User: The target is a WYL domain-containing protein from Asticcacaulis.

Target sequence: MAEAPQASSTRNVEHEQALCQAIIAGVQVILRYEDGKNERTFEPFAVYYTAKDRSRVSVSGVQVRDSAKPIGPSTPQAFDVAKITRITITSKKFKPDPRFTPTDRLYANGIICYAKV

Starting nanobody, numbered sequentially: QVQLVESGGGLVQAGGSLRLSCTASGRTSSLKNMAWFRQAPGKERDRVSAIELSGGSTWYHDSVKGRFTISRDNAKNTVYLQMNSLKPEDTAVYYCAANDVPFSNLEDDMDYWGQGTQVTVSS

Predicted complex (target, then binder):
Amino acid sequence: MAEAPQASSTRNVEHEQALCQAIIAGVQVILRYEDGKNERTFEPFAVYYTAKDRSRVSVSGVQVRDSAKPIGPSTPQAFDVAKITRITITSKKFKPDPRFTPTDRLYANGIICYAKV
Amino acid sequence: QVQLVESGGGLVQAGGSLRLSCTASGRTSSLKNMAWFRQAPGKERDRVSAIELSGGSTWYHDSVKGRFTISRDNAKNTVYLQMNSLKPEDTAVYYCAANDVPFSNLEDDMDYWGQGTQVTVSS
């Protein structure tokens, strides 16, 4: 049985860097999350610290497709990066949601990278 | 400055249904997201479902998709979680949570929490 990590999650720096590459390039990613087998098409805006001690990192953006429910509206979404199990960077460009701003209170613990608008 | 009160928990047989309600009071006009989390004994609290209050966009954990439906009544500052086809593994304390930030319904990004309501699904 896989042991659930108790120590606050181990950061996945490779996934953080991949998301930052996608954010800088302005392209969609496809990701899998936790135990799910479905693929999520995601438009990332920012990789940010969710804890002051920098032990936890999340990515915010908009999920535009879920392979398990391919018809449905886009949903604003954040993911704990340590719980992402697979990331594929695509070539499909997107414009960030106009509500995104790097000065939002959500990012108060610091931003690693974010989409320029 | 925002209070959240859950209701609708209880004991139900497997295959049954329950509807949870969460009503927000206080300074509710700034709220952006409301969400349901659950915690079974000895387990970490998991995100179950969430709704963006202005646009109505919804999120569901994969383990509840197709069985649970979140909805809102903004006039009453209330969100609902309709739980159908309940399984024993859905047994948990269900918590309502809310925040005033865009783009996140993660547990760490929630500002307000209810006290929880017990849901027990017997086999």

Expert: All structures and effects here are computed, with each outcome drawn from comparing predicted interfaces rather than from measurement.

User: The nanobody's Asp100 and Asp108, in CDR3, form salt bridges with target Arg105 and Arg56, respectively. What do Asp100Ala and Asp108Glu do?

Expert: The mutant ranks lower, so the starting sequence remains the working design. It has no reliable predicted placement on the target. Losing the charge at 100 may matter, but the changes can't be separated.

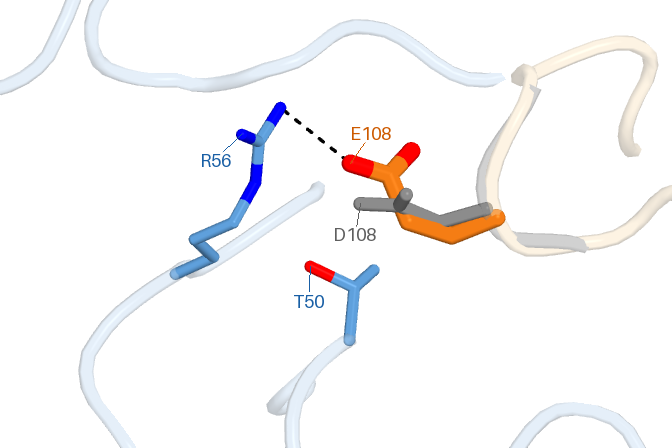
Asp108Glu near target Thr50 and Arg56, with the old side chain gray, the new one orange and target residues blue. These views use one predicted model apiece and draw its polar contacts as dashes; the text goes by what most predictions agree on, which may be fewer bonds.

User: Val101 rests against target Arg105 and Leu106, and Ser104 against that same leucine. How about Val101Glu with Ser104Leu?

Expert: This pair is predicted to bind worse and is dropped. Again the docking is too uncertain to read contacts from, though a charge may be unwelcome against the target's leucine.

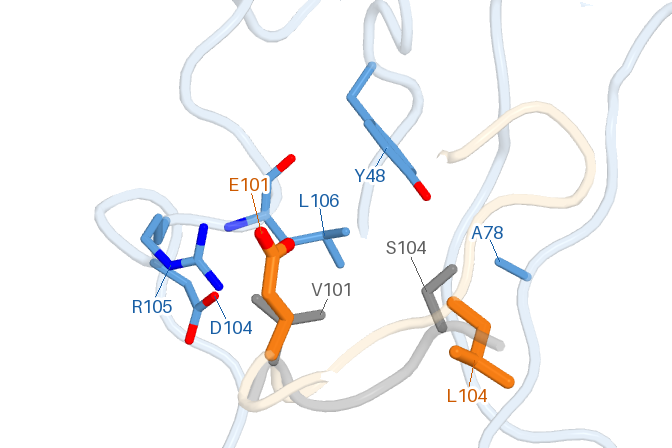
Val101Glu and Ser104Leu, overlaid on the earlier design's pose, near target Asp104, Arg105 and Leu106.

User: Asn105 in CDR3 only grazes target Gln77. What happens with Asn105Thr?

Expert: It scores far above the start and becomes the working design. The threonine has no consistent contact itself, but nearby Phe103 gains a backbone-to-backbone hydrogen bond with target Gln77. A branched side chain may help shape the loop against that strand.

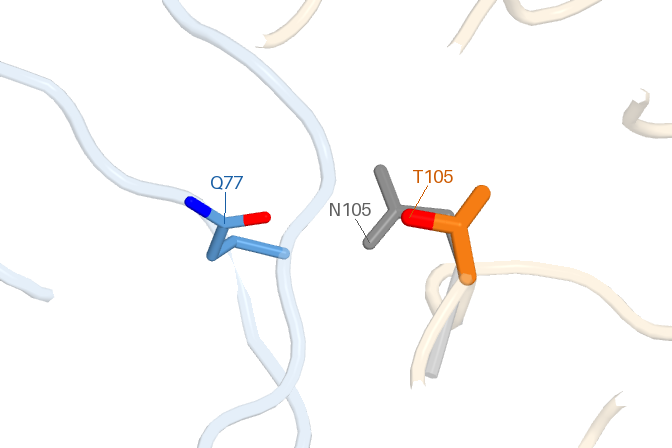
Asn105Thr beside target Gln77.

User: Ser57 in CDR2 brushes target Ser74 and Pro76, while Asp108 and Asp111 pair with target Arg56 and Arg105. What about Ser57Phe, Asp108Glu and Asp111Glu?

Expert: They are expected to hurt badly, and none is kept. Phe57 lies against target Pro76. Glu108 retains its salt bridge but approaches the like charge of target Asp80, and Glu111 loses its partner. The longer acids may fit poorly, though the phenylalanine could also be responsible.

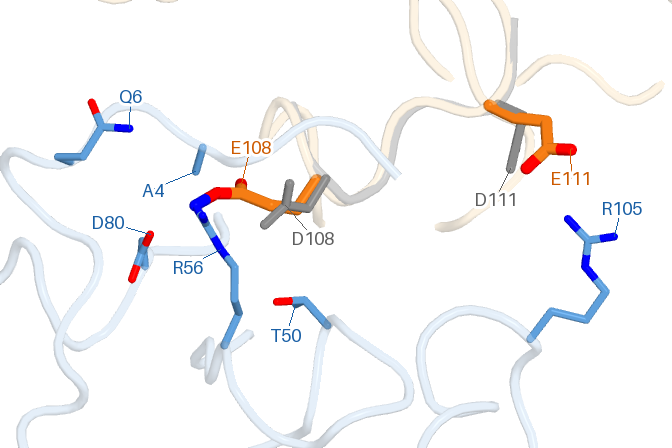
Asp108Glu and Asp111Glu with target Arg56, Asp80 and Arg105.

User: Met34 in CDR1 and Gly55 in CDR2 have no lasting target contact, and Ser57 has only its light touch. What of Met34Thr, Gly55Arg and Ser57Gly?

Expert: The mutant ranks far higher, and all three enter the working design. Thr34 stays out of contact. Arg55 forms a salt bridge with target Asp97 and lies against Arg99 despite their like charges, while Gly57 skims target residues 73 to 75. The nanobody's Arg47 gains hydrogen bonds to target Gln77 and Ala78, and Glu52 settles on Pro76, although Phe103 loses its bond to Gln77. CDR2 may now fit more closely, but no single change can be credited.

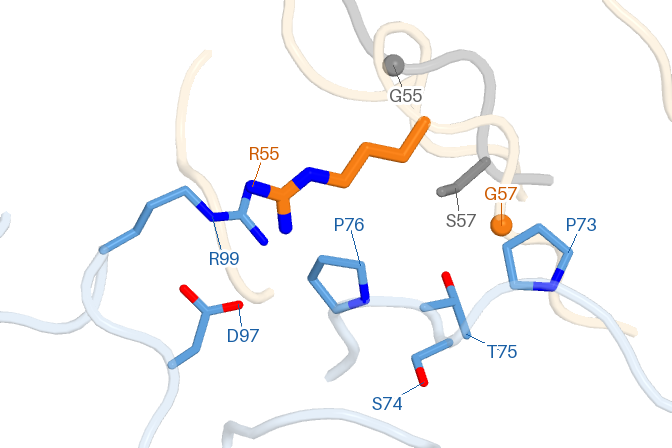
Ser57Gly and Gly55Arg with target Pro73 through Pro76, Asp97 and Arg99.

User: Ala50 in CDR2 hardly reaches target Gln77, and Ser104 sits on target Leu106. How do Ala50Gln and Ser104Arg fare?

Expert: Predicted binding is much worse, so both are discarded. Gln50 hydrogen-bonds to target Gln77, and Arg104 pairs with target Asp104 but sits near the positive Arg105. Meanwhile, the nanobody's Trp59 and Val101 lose packing on target Tyr33 and Arg105, respectively. The added bulk may displace useful neighbors.

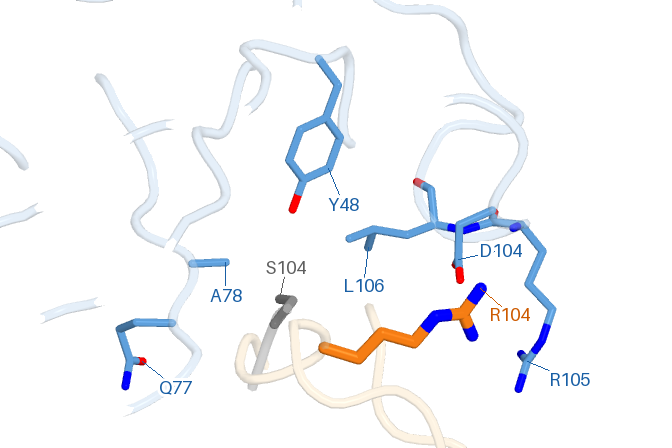
Ser104Arg near target Asp104, Arg105 and Leu106.

User: Gly56 makes no regular contact, Val101 lies on target Arg105 and Leu106, and Pro102 on target Asp104. What about Gly56Val, Val101Leu and Pro102Leu?

Expert: The mutant scores about level with the working design, which stays. Val56 reaches target Pro73, Leu101 keeps the valine's partners, and Leu102 moves onto target Arg99. The salt bridges from Glu52 to target Arg99 and from Arg55 to target Asp97 disappear, perhaps offsetting the new packing.

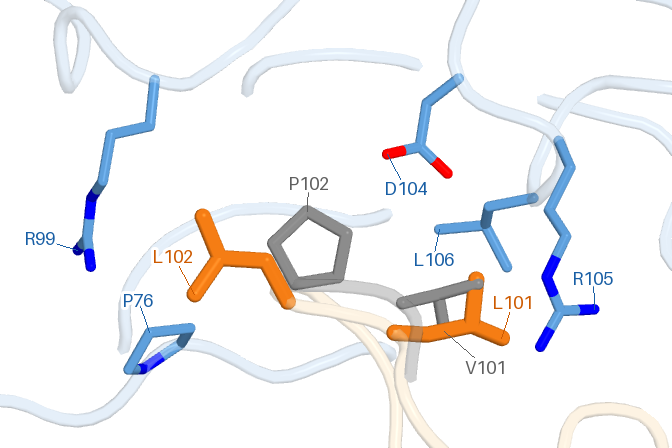
Val101Leu and Pro102Leu with target Arg99, Asp104, Arg105 and Leu106.

User: The nanobody's own Leu106, in CDR3, nestles against target Ala78 and Phe79. What does Leu106Asp do?

Expert: It is expected to hurt and is left out. Aspartate makes only glancing contacts, including with target Asp80, and Phe103 loses its backbone bond to target Ala78. Despite new hydrogen bonds elsewhere, this spot seems to favor nonpolar packing.

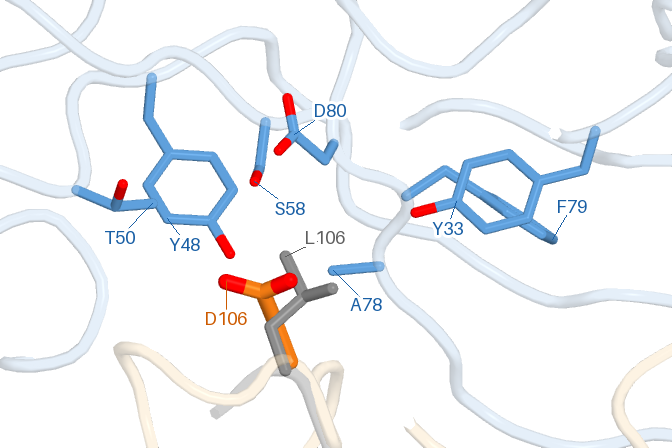
Leu106Asp near target Ala78, Phe79 and Asp80.

User: Glu52 touches target Pro76 and forms a salt bridge with Arg99, while Glu107 has no stable contact. And Glu52Phe with Glu107Ser?

Expert: That mutant falls far below the working design. Phe52 still meets Pro76 but cannot pair with Arg99, and Ser107 remains unengaged. The nanobody's Arg47 and Thr58 also lose hydrogen bonds to target Ala78 and Lys69, so the ring may disturb how CDR2 sits.

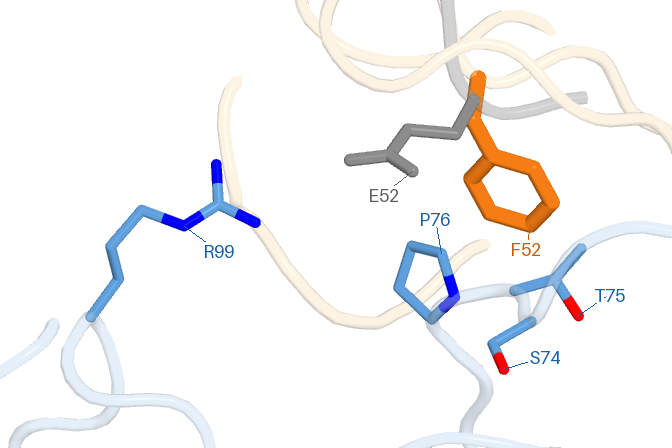
Glu52Phe near target Pro76 and Arg99.

User: Phe103 fills a site formed by target Phe45, Val62, Pro76, Asp97, Arg99 and Phe100, and its backbone bonds to Ala78. How does Phe103Val compare?

Expert: It is predicted to bind worse, so phenylalanine stays. Valine keeps only the contact with Pro76 and is probably too short to fill this partly aromatic pocket.

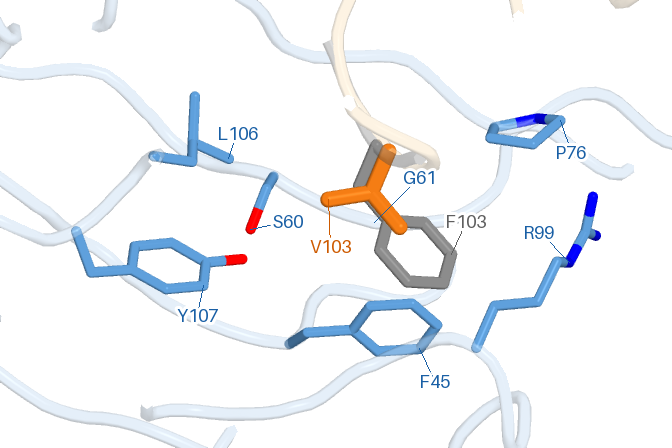
Phe103Val near target Phe45, Pro76 and Arg99.

User: What about Gly56Glu, where the glycine has no firm contact?

Expert: The ranking is essentially unchanged, and the change isn't adopted. Glutamate finds no partner either and probably faces solvent.

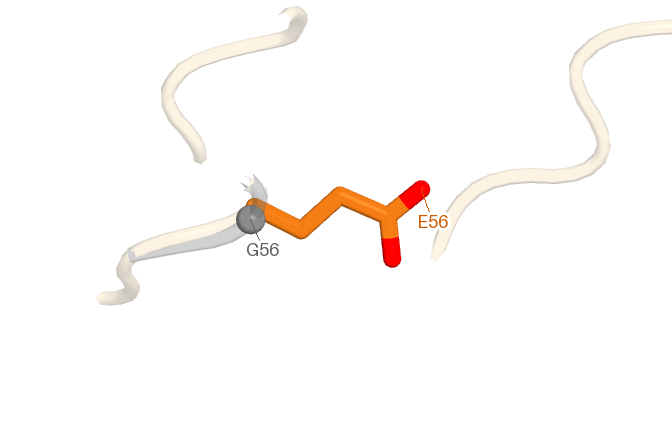
Gly56Glu, with no target residue close enough to be drawn.

User: Gly57 skims target residues 73 to 75, Thr58 hydrogen-bonds to target Lys69, and Leu106 covers target Ala78 and Phe79. What do Gly57Pro, Thr58Asn and Leu106Gly give?

Expert: They rank lower and are set aside. Pro57 presses against the same loop, and the backbone of Asn58 bonds to target Thr75 instead of Lys69. Gly106 loses the leucine's packing, a plausible cost given the aspartate result, though CDR2 may contribute too.

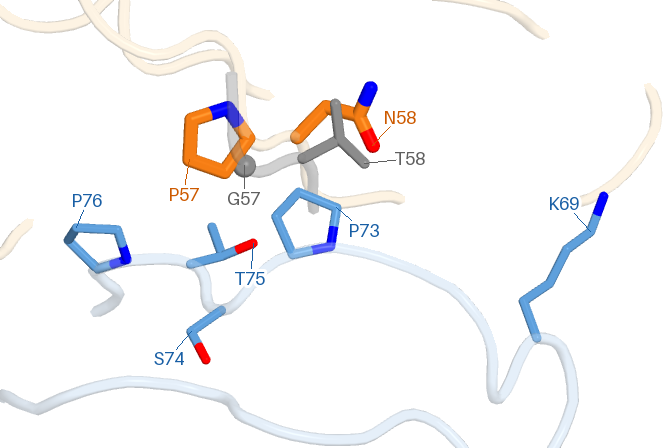
Gly57Pro and Thr58Asn with target Lys69 and Pro73 through Pro76.

User: And Gly57Thr alone, at that light contact with the target's loop?

Expert: It scores far below the working design, so glycine stays. Threonine leans on target Thr75, and Phe103 regains its bond to target Gln77. However, Arg47 loses its bonds to target Gln77 and Ala78, and Glu52 leaves Pro76. This suggests that glycine's small size or backbone freedom lets CDR2 sit close.

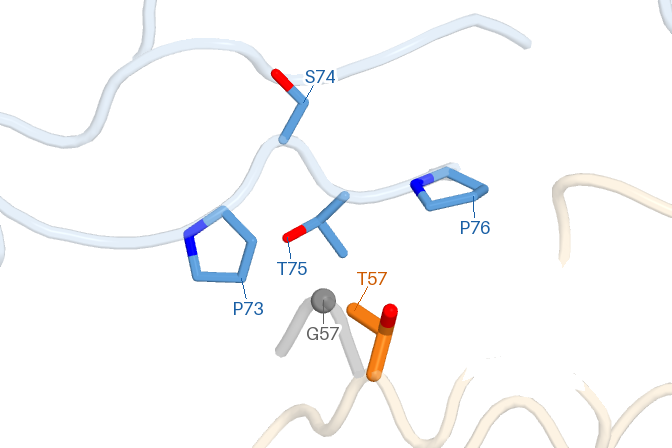
Gly57Thr beside target Pro73 through Pro76.

User: What does Phe103Trp do in the pocket around target Phe45 and Phe100?

Expert: It ranks about the same, and phenylalanine is retained. Tryptophan keeps most pocket contacts, though not target Val62 or the backbone bond to Ala78, and the salt bridges of Glu52 and Arg55 are lost. A larger aromatic ring seems tolerated without net gain.

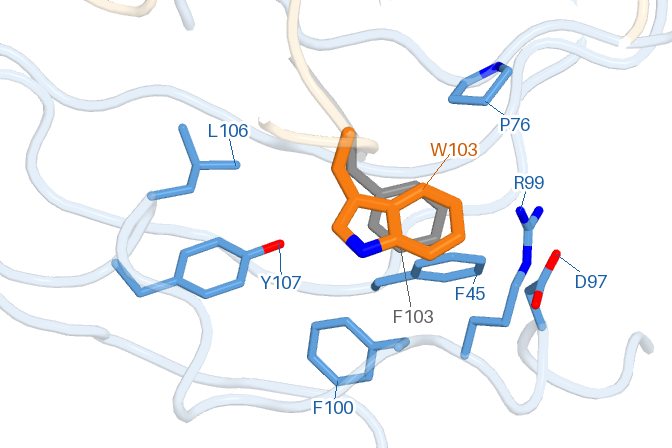
Phe103Trp among target Phe45, Pro76, Asp97, Arg99 and Phe100.

User: With Gly57 by the target's loop and Phe103 in that pocket, how about Gly57Phe plus Phe103His?

Expert: The pair is expected to hurt greatly and isn't kept. Phe57 lies on target Thr75 and Pro76, while His103 packs only against target Phe45 and Pro76. Arg47 and Glu52 lose the same contacts as with Thr57, so crowding at 57 may combine with a poorly filled pocket.

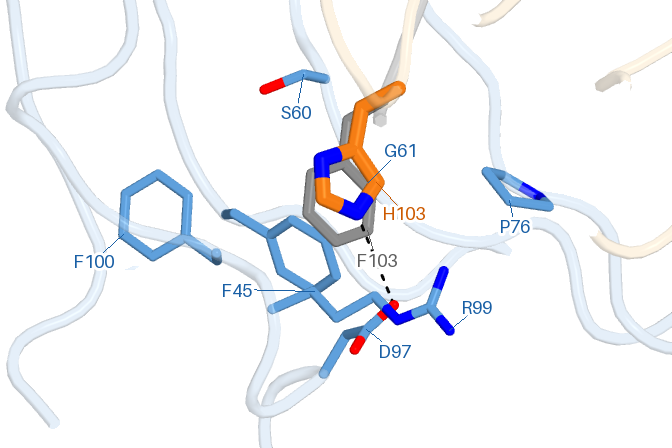
Phe103His near target Phe45, Pro76 and Phe100.

User: Gly56 is still unengaged, and Pro102 still touches target Asp104. What about Gly56Ala with Pro102Leu?

Expert: This mutant is predicted to bind better and becomes the working design. Ala56 grazes target Pro73, Leu102 spans target Pro76 and Arg99, and the backbone of Gly57 bonds to target Thr75. Those gains may outweigh losing the salt bridges of Glu52 and Arg55. Leu102 brought no net gain alongside Val56 and Leu101, so its surroundings seem to matter.

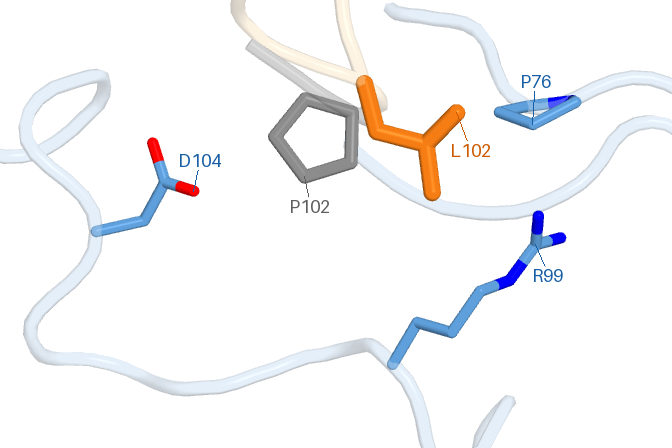
Pro102Leu with target Pro76, Arg99 and Asp104.

User: Glu52 rests on target Pro76, Phe103 occupies its pocket, and Asp109 hydrogen-bonds to target Tyr48 and touches target Leu106. What of Glu52Ile, Phe103Thr and Asp109Glu?

Expert: They rank far lower and are dropped. No dependable binding arrangement emerges. Removing the ring at 103 is a likely contributor, given the valine result.

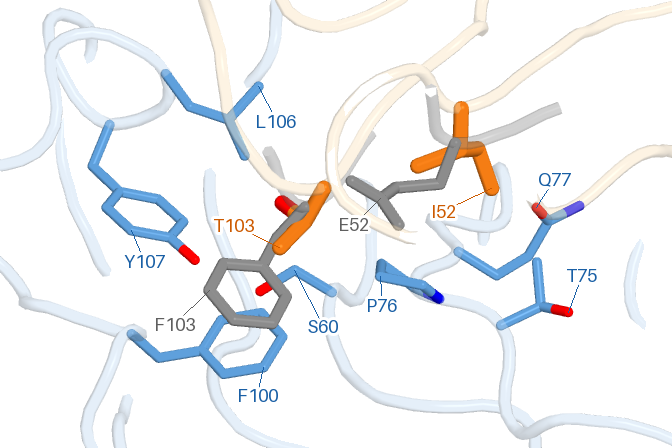
Phe103Thr and Glu52Ile near target Pro76, Gln77 and Phe100.

User: Trp59 in CDR2 lies across target Tyr33, Arg40, Gln77 and Phe79. What if Trp59His joins Val101Tyr, on target Arg105 and Leu106, and Phe103His in the pocket?

Expert: The mutant scores far below the working design. Tyr101 and His103 add hydrogen bonds to target Arg105 and Asp97, respectively, but His59 only brushes target Arg40 and Gln77. Arg47 and Gly57 also lose their hydrogen bonds to the target. The new polar contacts probably can't replace the broad aromatic packing.

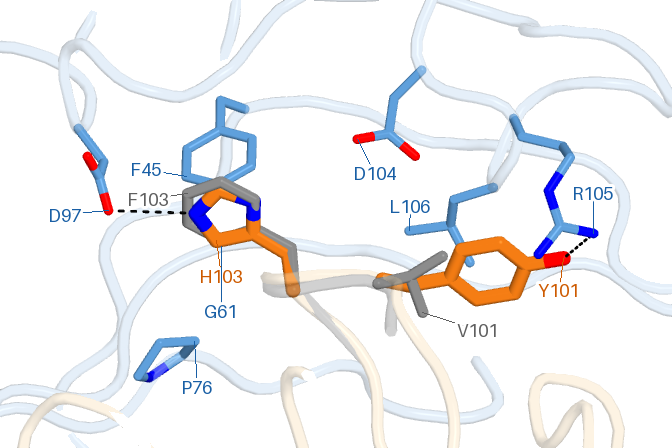
Phe103His and Val101Tyr with target Phe45, Asp97, Arg105 and Leu106.

User: What about Leu106Arg, where the nanobody's leucine meets target Ala78 and Phe79?

Expert: It is predicted to bind worse, so leucine stays. Arginine forms a salt bridge with target Asp80 and a hydrogen bond to Ser58, but leaves Phe79 and approaches the positive Arg56. The nanobody's Asp109 also loses its bond to target Tyr48. As with aspartate and glycine, the missing nonpolar fit is the likely cost.

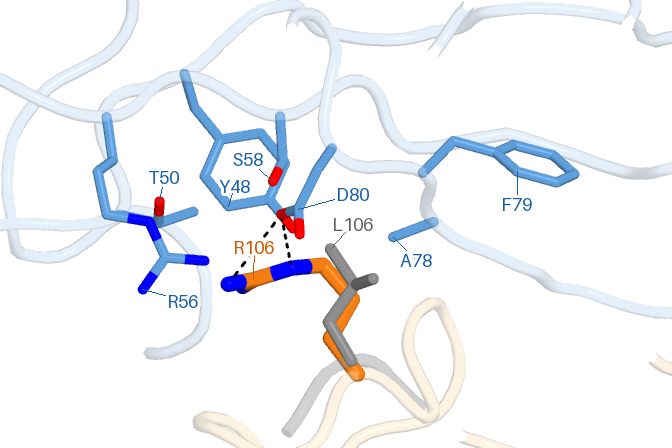
Leu106Arg near target Arg56, Ser58, Phe79 and Asp80.

User: Which design is best overall, and what does this target want?

Expert: The best carries Met34Thr, Gly55Arg, Gly56Ala, Ser57Gly, Pro102Leu and Asn105Thr, and it ranks far above the start.

Final sequence: QVQLVESGGGLVQAGGSLRLSCTASGRTSSLKNTAWFRQAPGKERDRVSAIELSRAGTWYHDSVKGRFTISRDNAKNTVYLQMNSLKPEDTAVYYCAANDVLFSTLEDDMDYWGQGTQVTVSS

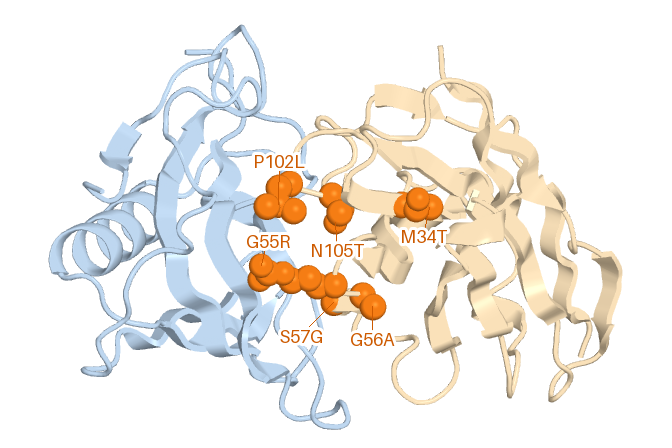
The whole final complex, with the target pale blue, the nanobody pale orange and side chains that differ from the start as orange spheres.

In CDR3, the predictions favor a large aromatic residue at 103 for the target's Phe45 and Phe100 pocket, and leucine at 106 against target Ala78 and Phe79. They prefer threonine to asparagine at 105, which in the final model hydrogen-bonds to target Gln77. Nonpolar residues at 101 and 102 cover target Leu106 and Pro76. Aspartates at 100, 108 and 111 pair with target Arg105 and Arg56, and Asp109 bonds to Tyr48, although none was changed alone.

In CDR2, they favor glycine at 57, while position 56 is permissive. The best design also keeps Glu52 on target Pro76 and the broad packing of Trp59. Beside them, framework Arg47 bonds to target Gln77 and Ala78, and Asp62 and Lys65 pair with target Arg40 and Asp66.

The predictions argue against bulk at 57, a small side chain at 103 and either charge at 106, and against trading well-fitted packing for an extra salt bridge or hydrogen bond.